Researcher: The target is an XRE family transcriptional regulator from Bifidobacterium pseudolongum: MSKPTQLSETEKGVRDFIRAQMGLHGENGFSLSKKTGRSYTYTRERVEGLRAWTIADVDTLSALWGIPVLEFFSQAVKLR

The starting nanobody, numbered sequentially along its chain, is: EVQLVESGGGLVQTGGSLRLSCTASGSTGRIAGGGWYRQVPGTQYELVAGISEEGTINYEDSVKGRFTISRDNAKNTLYLQMNSLKPEDTGMYYCAGRQRGSYRISWGQGTQVTVSS

In silico complex, binder last:
């Protein structure tokens, strides 16, 4: 691939929802990476929108923040 | 359902100051955590400042030292004091908040901040 990853509309919504939740929980990329067990670089790229968050990532964050997965996506799609 | 109302946006010269307010109303109206987000048209939303229920504060690097988030629980209001404003701070500023015991984020309609040179 010769281009950076482009996010779909729903992937953008998920990113923006995660950013919103990070602000509400006082998280930054570093603190979030420590809580998810992913590398700082992995986390930073997804927070910044260079890479898409995966469904497995959503599962992890859903568990971390206590947000049911369906509610997670419901709110994410509203941000598109 | 909580409703968020932003105010305090406007046109200001470089180096100037603005204070944004975000007041929650509706049901119990209490905001457990909240934040300010901004968007320049055609770009993604960017967290400007957040404050958790526990009081943990986080700022975007480009605003550290210039912006201050605060919360007045008695007034159910979030504030963003913006000092030393620069043209790159121009954008639509949105308040977001979460009620205690809820997963839902409530968003305001946004307030425009325009910083002229």
């Amino acid at each position: 691939m010769s281009k950076p990853t482009q996010l779909s509309e729903t992937e953008k919504g998920v990113r923006d929802f995660i950013r919103a939740q990070m602000g509400l929980h006082g998280e930054n990329g570093f603190s979030l990476s420590k809580k998810t067990g992913r590398s700082y670089t992995y986390t930073r790229e997804r927070v910044e929108g260079l890479r898409a968050w995966t469904i497995a990532d959503v599962d992890t964050l859903s568990a971390l923040w206590g947000i049911p997965v369906l509610e997670f996506f419901s709110q994410a799609v509203k941000l598109r | 359902e909580v409703q968020l109302v932003e105010s305090g946006g406007g046109l200001v010269q470089t180096g100037g100051s603005l204070r944004l307010s975000c007041t929650a109303s509706g049901s119990t109206g209490r905001i457990a955590g909240g934040g300010w987000y901004r968007q320049v048209p055609g770009t993604q939303y960017e967290l400007v400042a957040g404050i958790s229920e526990e009081g943990t504060i986080n700022y975007e690097d480009s605003v550290k030292g210039r912006f201050t988030i605060s919360r007045d629980n008695a007034k159910n209001t979030l504030y963003l004091q913006m000092n030393s404003l620069k043209p790159e701070d121009t954008g639509m500023y949105y308040c977001a908040g979460r009620q205690r015991g809820s997963y839902r984020i409530s968003w305001g309609q946004g307030t425009q901040v325009t910083v002229s040179s």

All structures and outcomes here come from computation, with nothing measured at the bench.

How does a candidate with G29V in CDR1 and I57T in CDR2 fare?

Modeller: Predicted binding is reduced, so the starting design remains our template. Valine restricts a backbone that glycine leaves flexible, and threonine is smaller and more polar than isoleucine. Neither design has a reliable placement on the target, so contacts cannot explain the drop.

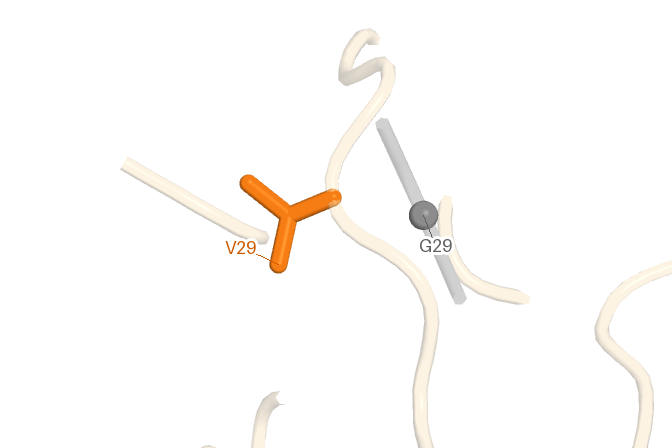
The binder's G29V edit has its old residue in gray and its new one in orange, with no target residue near enough to appear in blue. These views use one predicted model apiece and draw its polar contacts as dashes; the text follows the consensus of the predictions, so the two can differ.

Researcher: What about I51L in CDR2 with I105P in CDR3?

Modeller: This pair reduces predicted binding and is not kept. Leucine only moves a side-chain branch, whereas proline constrains the loop and removes a backbone hydrogen-bond donor. With the binding arrangement still uncertain, neither edit can be singled out.

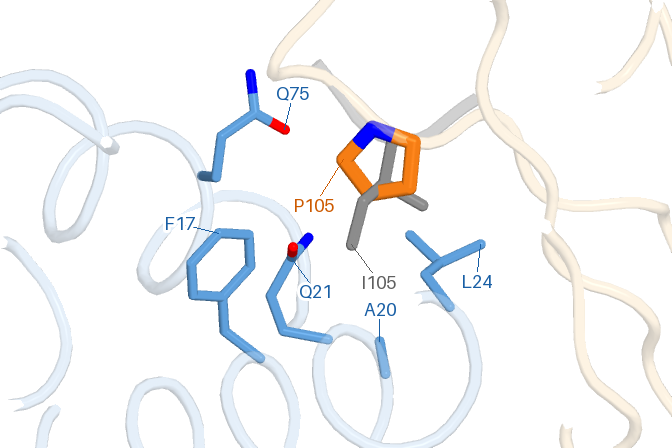
The I105P edit is shown with target residues Phe17, Ala20, Gln21, Leu24 and Gln75.

Researcher: What does R98V in CDR3 do?

Modeller: It leaves predicted binding essentially unchanged, and the template stays. Exchanging a long, positive side chain for a compact hydrophobic one does not settle the nanobody into a dependable position.

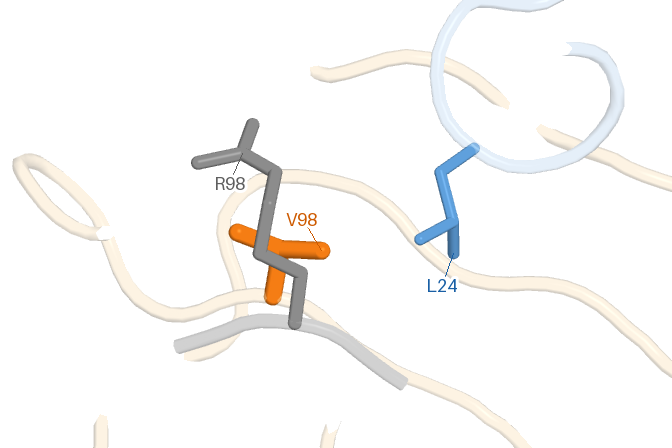
The R98V edit appears beside target Leu24.

Researcher: And G35L in CDR1 with S52K in CDR2?

Modeller: Predicted binding is reduced, and both edits are dropped. One adds hydrophobic bulk and the other a positive charge, but how the proteins meet remains too uncertain to assign a cause.

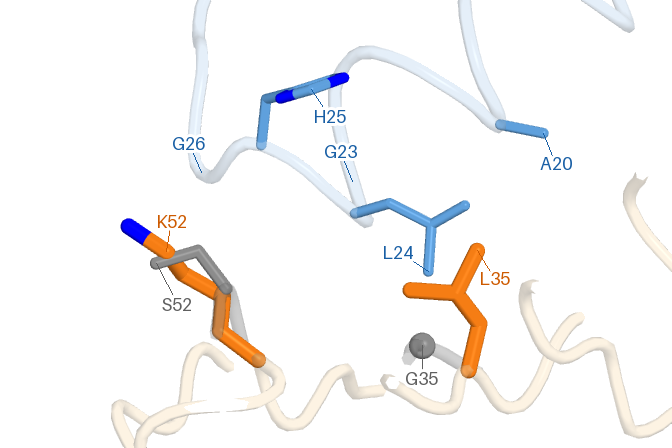
The S52K and G35L edits are drawn with target Ala20, Gly23, Leu24, His25 and Gly26.

Researcher: Suppose G50T in CDR2 is combined with R98V.

Modeller: Predicted binding is greatly improved, and this candidate becomes the template. The nanobody now has a credible placement, with its Thr50 against target Gly23 and its Val98 against target Leu24 and His25. Gly23 has no side chain, leaving a stretch of helix that a short threonine can plausibly cover, while valine suits the nonpolar leucine next door. Since R98V alone makes little difference, G50T is needed for this gain, though it may depend on the valine.

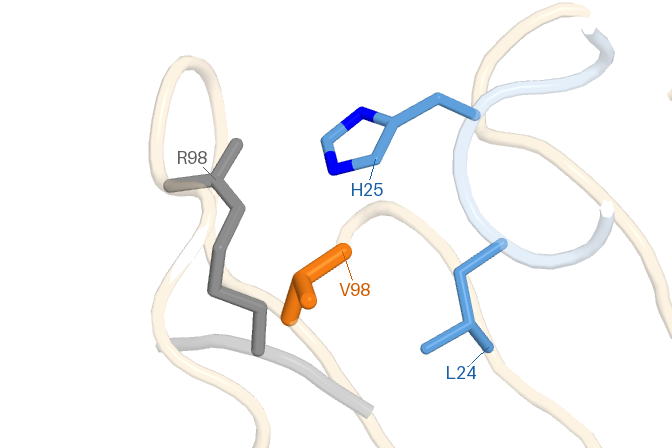
The R98V edit is shown with target Leu24 and His25.

Researcher: On that template, what comes of G33N in CDR1 and Q99R in CDR3?

Modeller: They improve predicted binding, and both are carried forward. Binder Gly33 only grazes target Leu24, but the amide of Asn33 hydrogen-bonds to that residue's backbone. Binder position 99 has no consistent partner before or after. In the framework, Tyr37 gains a hydrogen bond to the backbone of target Ala20, while Gln44 and Leu47 settle against target Arg15 and Gly23, respectively. Binder Val98 loosens from Leu24. The asparagine offers the more direct explanation, but the two edits are not tested separately.

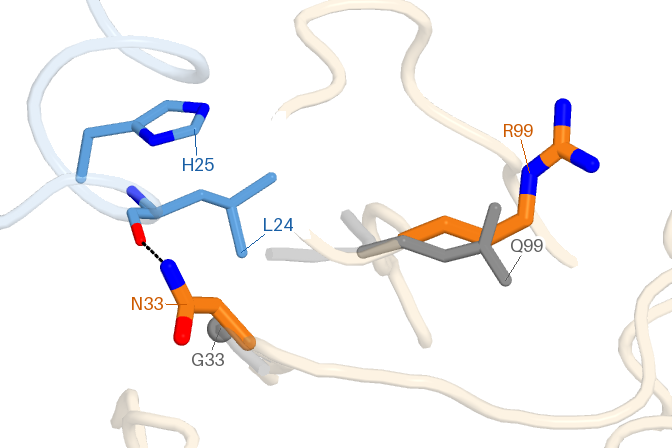
The G33N and Q99R edits appear with target Leu24 and His25.

Researcher: How does G97F in CDR3 compare?

Modeller: Predicted binding is reduced, so glycine stays. Binder Gly97 makes no lasting contact, and the phenylalanine merely brushes target Leu24, while binder Leu47 comes away from target Gly23. The ring seems to disturb existing packing and offer little in return.

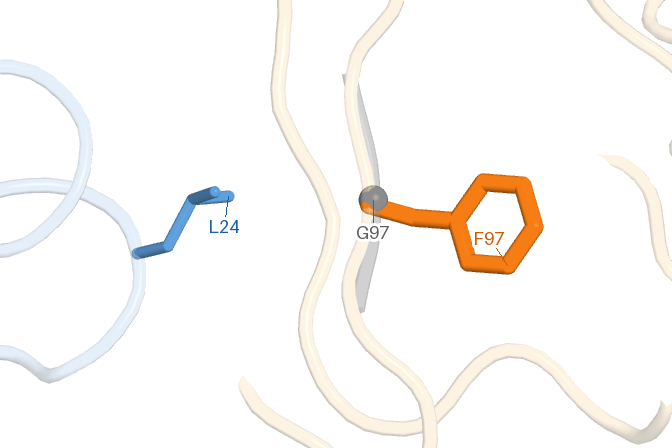
The G97F edit is drawn beside target Leu24.

Researcher: What happens with V98L in the same loop?

Modeller: There is a large reduction in predicted binding, and the template keeps valine. Leucine actually sits more firmly against target Leu24 and His25, which Val98 only skims in this template. However, binder Ser102 loses its backbone hydrogen bond to His25, and binder Tyr103 loses its packing against target Gln21 and His25. The extra carbon may improve the local fit at the cost of displacing the rest of CDR3.

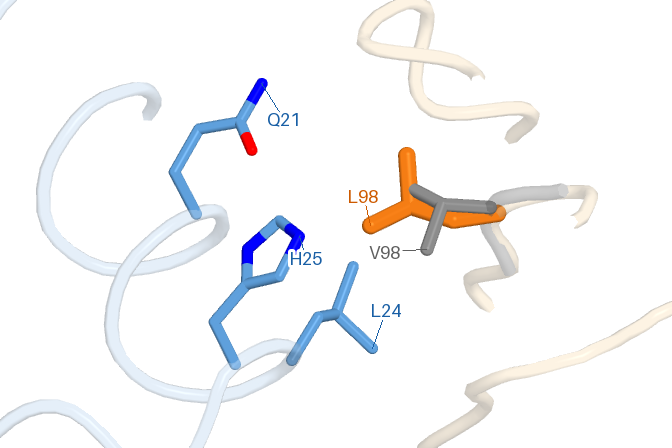
The V98L edit is shown with target Gln21, Leu24 and His25.

Researcher: Further along CDR3, what about Y103F with I105T?

Modeller: Predicted binding is sharply reduced, and the pair is discarded. Binder Tyr103 makes a backbone hydrogen bond to target Gln21 and lies against Gln21, His25, Trp65 and Ile67. Here Phe103 lies against target Ile67, Pro68 and Glu71 instead, and binder Ser102 loses its bond to His25.

Binder Ile105 covers target Phe17, Ala20, Gln21 and Leu24. Threonine keeps the backbone hydrogen bond to target Gln75 and adds a hydrogen bond to Gln21, but gives up that largely hydrophobic packing.

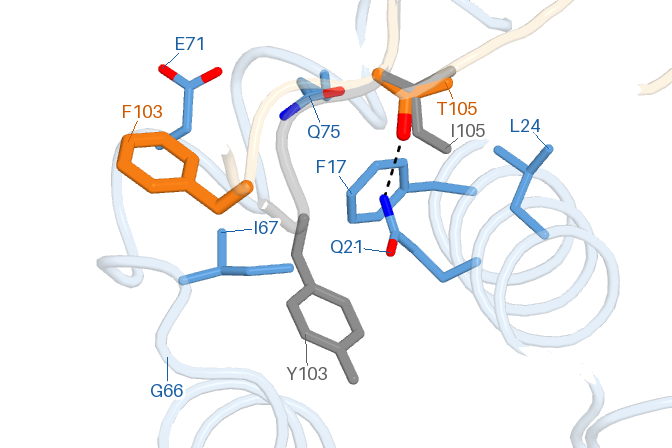
The Y103F and I105T edits appear with target residues including Phe17, Gln21, Leu24, Ile67, Glu71 and Gln75.

Researcher: And Y103F alone?

Modeller: Predicted binding is about the same, so the template retains tyrosine. Phenylalanine reproduces its contacts, and binder Tyr45 gains a backbone hydrogen bond to target Asp16. The hydroxyl therefore looks dispensable. This also implicates I105T in the previous loss, at least alongside Phe103, and suggests that a new hydrogen bond is poor compensation for the isoleucine's packing.

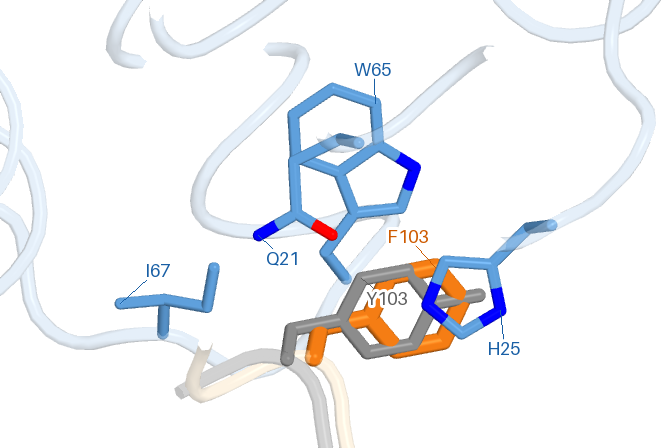
The Y103F edit is drawn with target Gln21, His25, Trp65 and Ile67.

Researcher: How does T50D in CDR2 do together with Y103W?

Modeller: It greatly reduces predicted binding, and neither edit is kept. The template has Thr50 against target Gly23 and Tyr103 against the patch around target Trp65, but this candidate has no trustworthy placement. Burying aspartate's charge could be costly, as could fitting the larger tryptophan, and the effects cannot be separated.

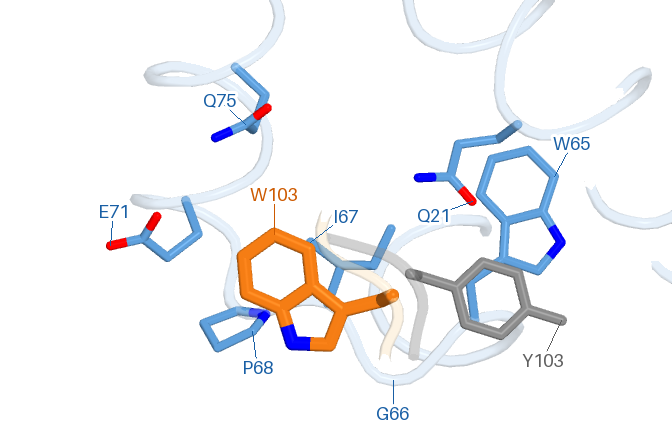
The Y103W edit is shown with target residues including Gln21, Trp65, Ile67 and Glu71.

Researcher: What does A96W do at the base of CDR3?

Modeller: Predicted binding is heavily reduced, so alanine remains. Binder Ala96 makes only glancing contact with target Leu24, and with tryptophan the complex is no longer well defined. There is probably too little room for the double ring, since a light contact need not mean an empty pocket.

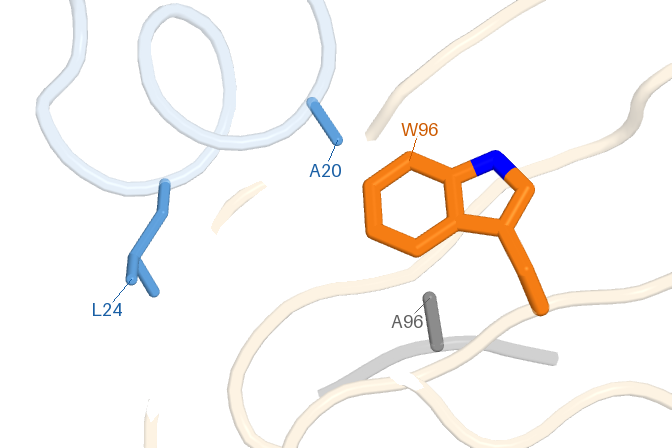
The A96W edit appears with target Ala20 and Leu24.

Researcher: What about T50L in CDR2 with G97N in CDR3?

Modeller: The result is much reduced predicted binding, and the template stands. Binder Thr50 rests on target Gly23 and Gly97 has no regular partner, whereas the edited nanobody cannot be placed with confidence. Leucine may crowd the helix, or position 97 may need glycine's small size and flexibility, which would also fit G97F.

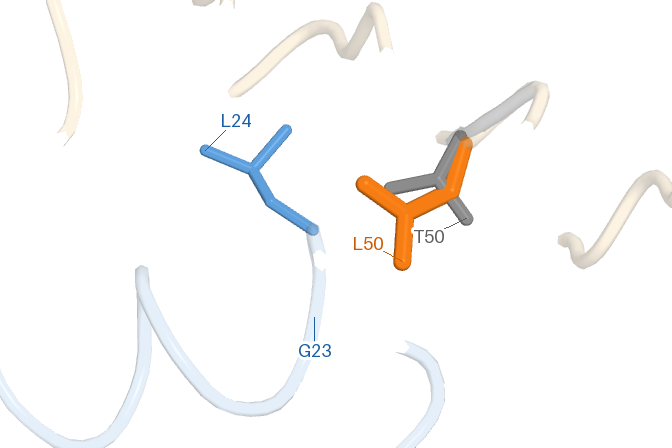
The T50L edit is laid onto the earlier design's pose, beside target Gly23 and Leu24.

Researcher: How do T28S and A32Q in CDR1 fare?

Modeller: They strongly reduce predicted binding and are left behind. Neither position engages the target consistently, before or after, so direct contacts do not explain it. Binder Leu47 loses its packing with target Gly23, and binder Ser102 its bond to target His25, which may reflect an indirect change in loop shape.

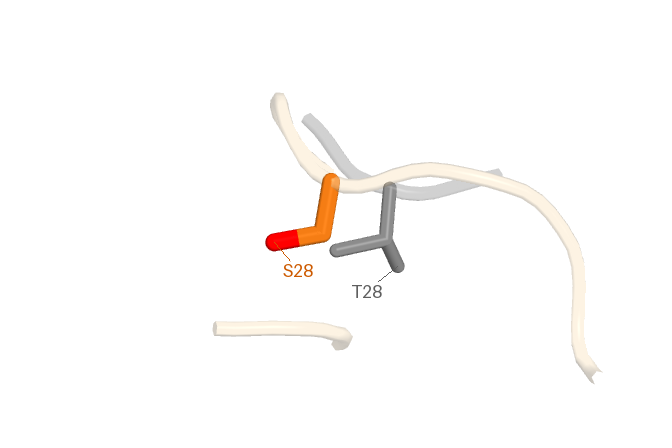
The T28S edit is shown with no target residue close enough to draw.

Researcher: Back in CDR3, what is the effect of Y103N?

Modeller: Predicted binding is greatly reduced, and the edit is dropped. Asparagine preserves the backbone hydrogen bond to target Gln21 and the contact with Ile67, but loses the ring's packing against Gln21, His25 and Trp65. Binder Leu47 also leaves Gly23, and binder Ser102 loses its bond to His25. Asparagine is probably too short to span this patch.

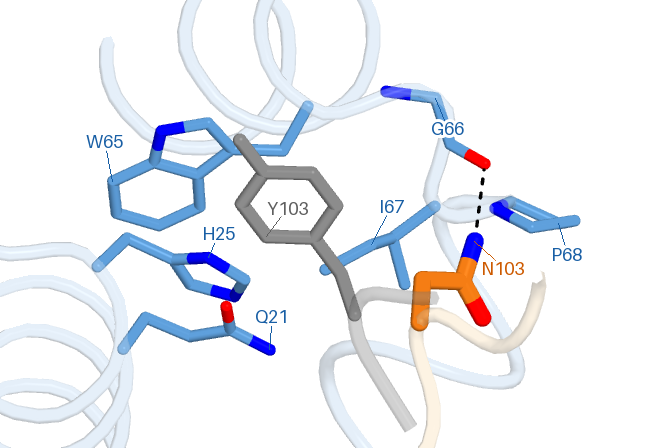
The Y103N edit appears with target residues including Gln21, His25, Trp65 and Ile67.

Researcher: And Y103R?

Modeller: Predicted binding is improved, making this the new template. Like tyrosine, Arg103 lies against target His25, Trp65 and Ile67 and makes a backbone hydrogen bond to Gln21. It adds side-chain hydrogen bonds to Gln21 and His25 and a backbone one to target Gln75. Its long stem apparently stands in for the ring while its tip supplies hydrogen-bond donors. The gain comes even though binder Thr50 loses its packing with Gly23, and binder Ser102 its bond to His25.

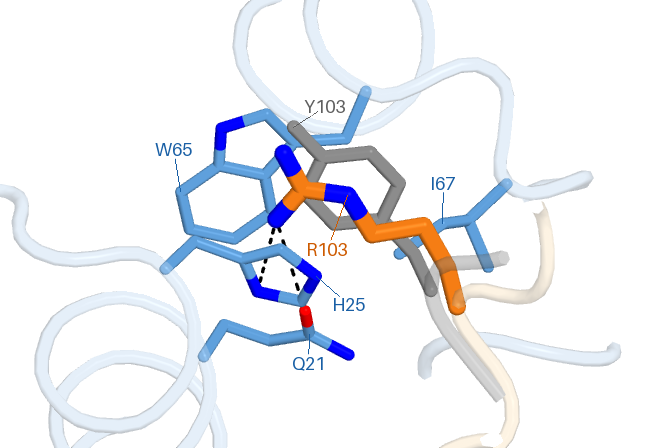
The Y103R edit is drawn with target Gln21, His25, Trp65 and Ile67.

Researcher: From there, what do R103I and its neighbour R104K do?

Modeller: They reduce predicted binding by a wide margin, so both arginines stay. Ile103 retains only the backbone bond to target Gln21 and the packing with Ile67, much like asparagine. Lys104 keeps Arg104's salt bridge to target Glu71 and avoids its closeness to the positive target Lys78, but rests against Glu71 instead of Gln75. Binder Tyr37 gains contact with Leu24 as binder Leu47 leaves Gly23. Lost reach at 103 is a plausible cause, though either edit could contribute.

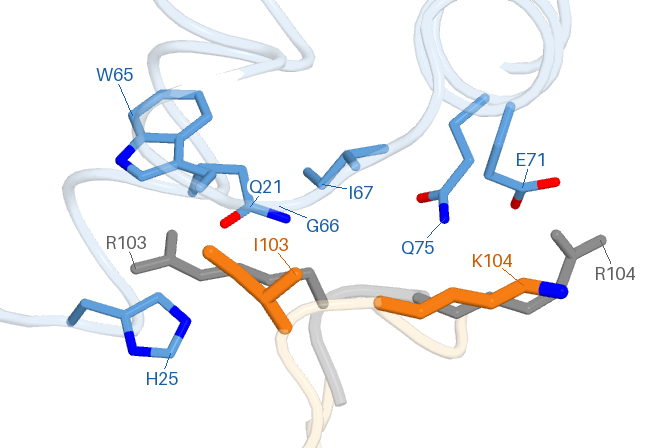
The R103I and R104K edits are shown with target residues including Gln21, His25, Trp65, Ile67, Glu71 and Gln75.

Researcher: What about N33T in CDR1 with S102Q in CDR3?

Modeller: Predicted binding is steeply reduced, and the template is retained. Thr33 touches target Leu24 but lacks Asn33's hydrogen bond to its backbone, while binder position 102 only grazes target His25 either way. Binder Arg103 loses its hydrogen bonds to His25 and Gln75, and again Tyr37 gains Leu24 while Leu47 loses Gly23. The added packing seems unable to replace those bonds, though neither edit is isolated.

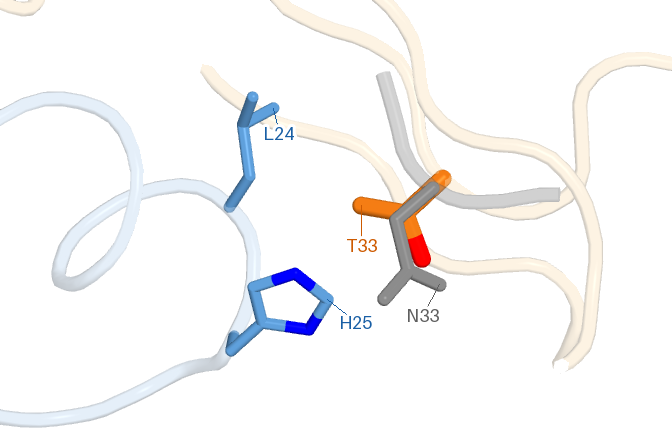
The N33T edit appears with target Leu24 and His25.

Researcher: Which design comes out best overall?

Modeller: It is the template carrying G33N, G50T, R98V, Q99R and Y103R, with a confidently modelled interface and greatly improved predicted binding over the start: EVQLVESGGGLVQTGGSLRLSCTASGSTGRIANGGWYRQVPGTQYELVATISEEGTINYEDSVKGRFTISRDNAKNTLYLQMNSLKPEDTGMYYCAGVRRGSRRISWGQGTQVTVSS

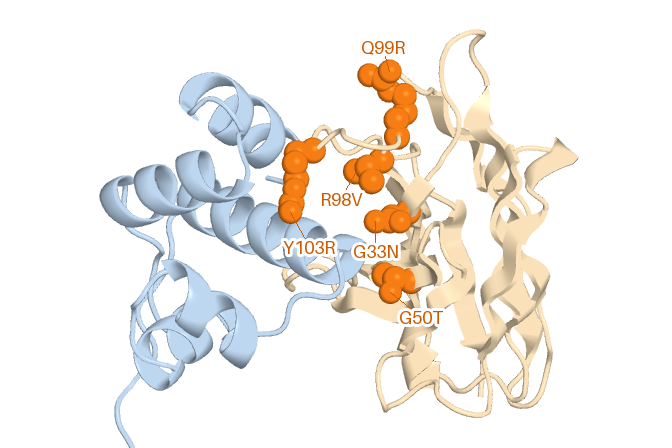
The whole final complex has the target in pale blue, the binder in pale orange and the side chains that differ from the start as orange spheres.

Researcher: What does this target want from a binder?

Modeller: The predictions favor covering the target helix from Arg15 to His25 and the neighbouring surface from Trp65 to Leu79. In CDR3, that means a long side chain at 103 that reaches target His25, Trp65 and Ile67, with arginine's hydrogen bonding apparently giving it the edge over tyrosine or phenylalanine. Beside it, positive Arg104 pairs with target Glu71, hydrophobic Ile105 covers the patch around target Phe17 and Leu24, and compact Val98 meets His25.

Elsewhere in the binder, Asn33 and Tyr37 hydrogen-bond to the target backbone. Framework Gln44 meets target Arg15, Leu47 covers Gly23, and the aromatic Tyr45 and Trp107 both rest on target Leu79. Small, neutral threonine is favored at binder position 50, although its direct contact does not persist.

The predictions argue against extra bulk at binder positions 96 to 98 and a short side chain at 103. Less certainly, because the evidence comes from paired edits, they disfavor a polar residue at 105 and charge or bulk at 50. Above all, they favor edits that preserve the fit of CDR3 as a whole, since a closer contact at one position can cost more elsewhere.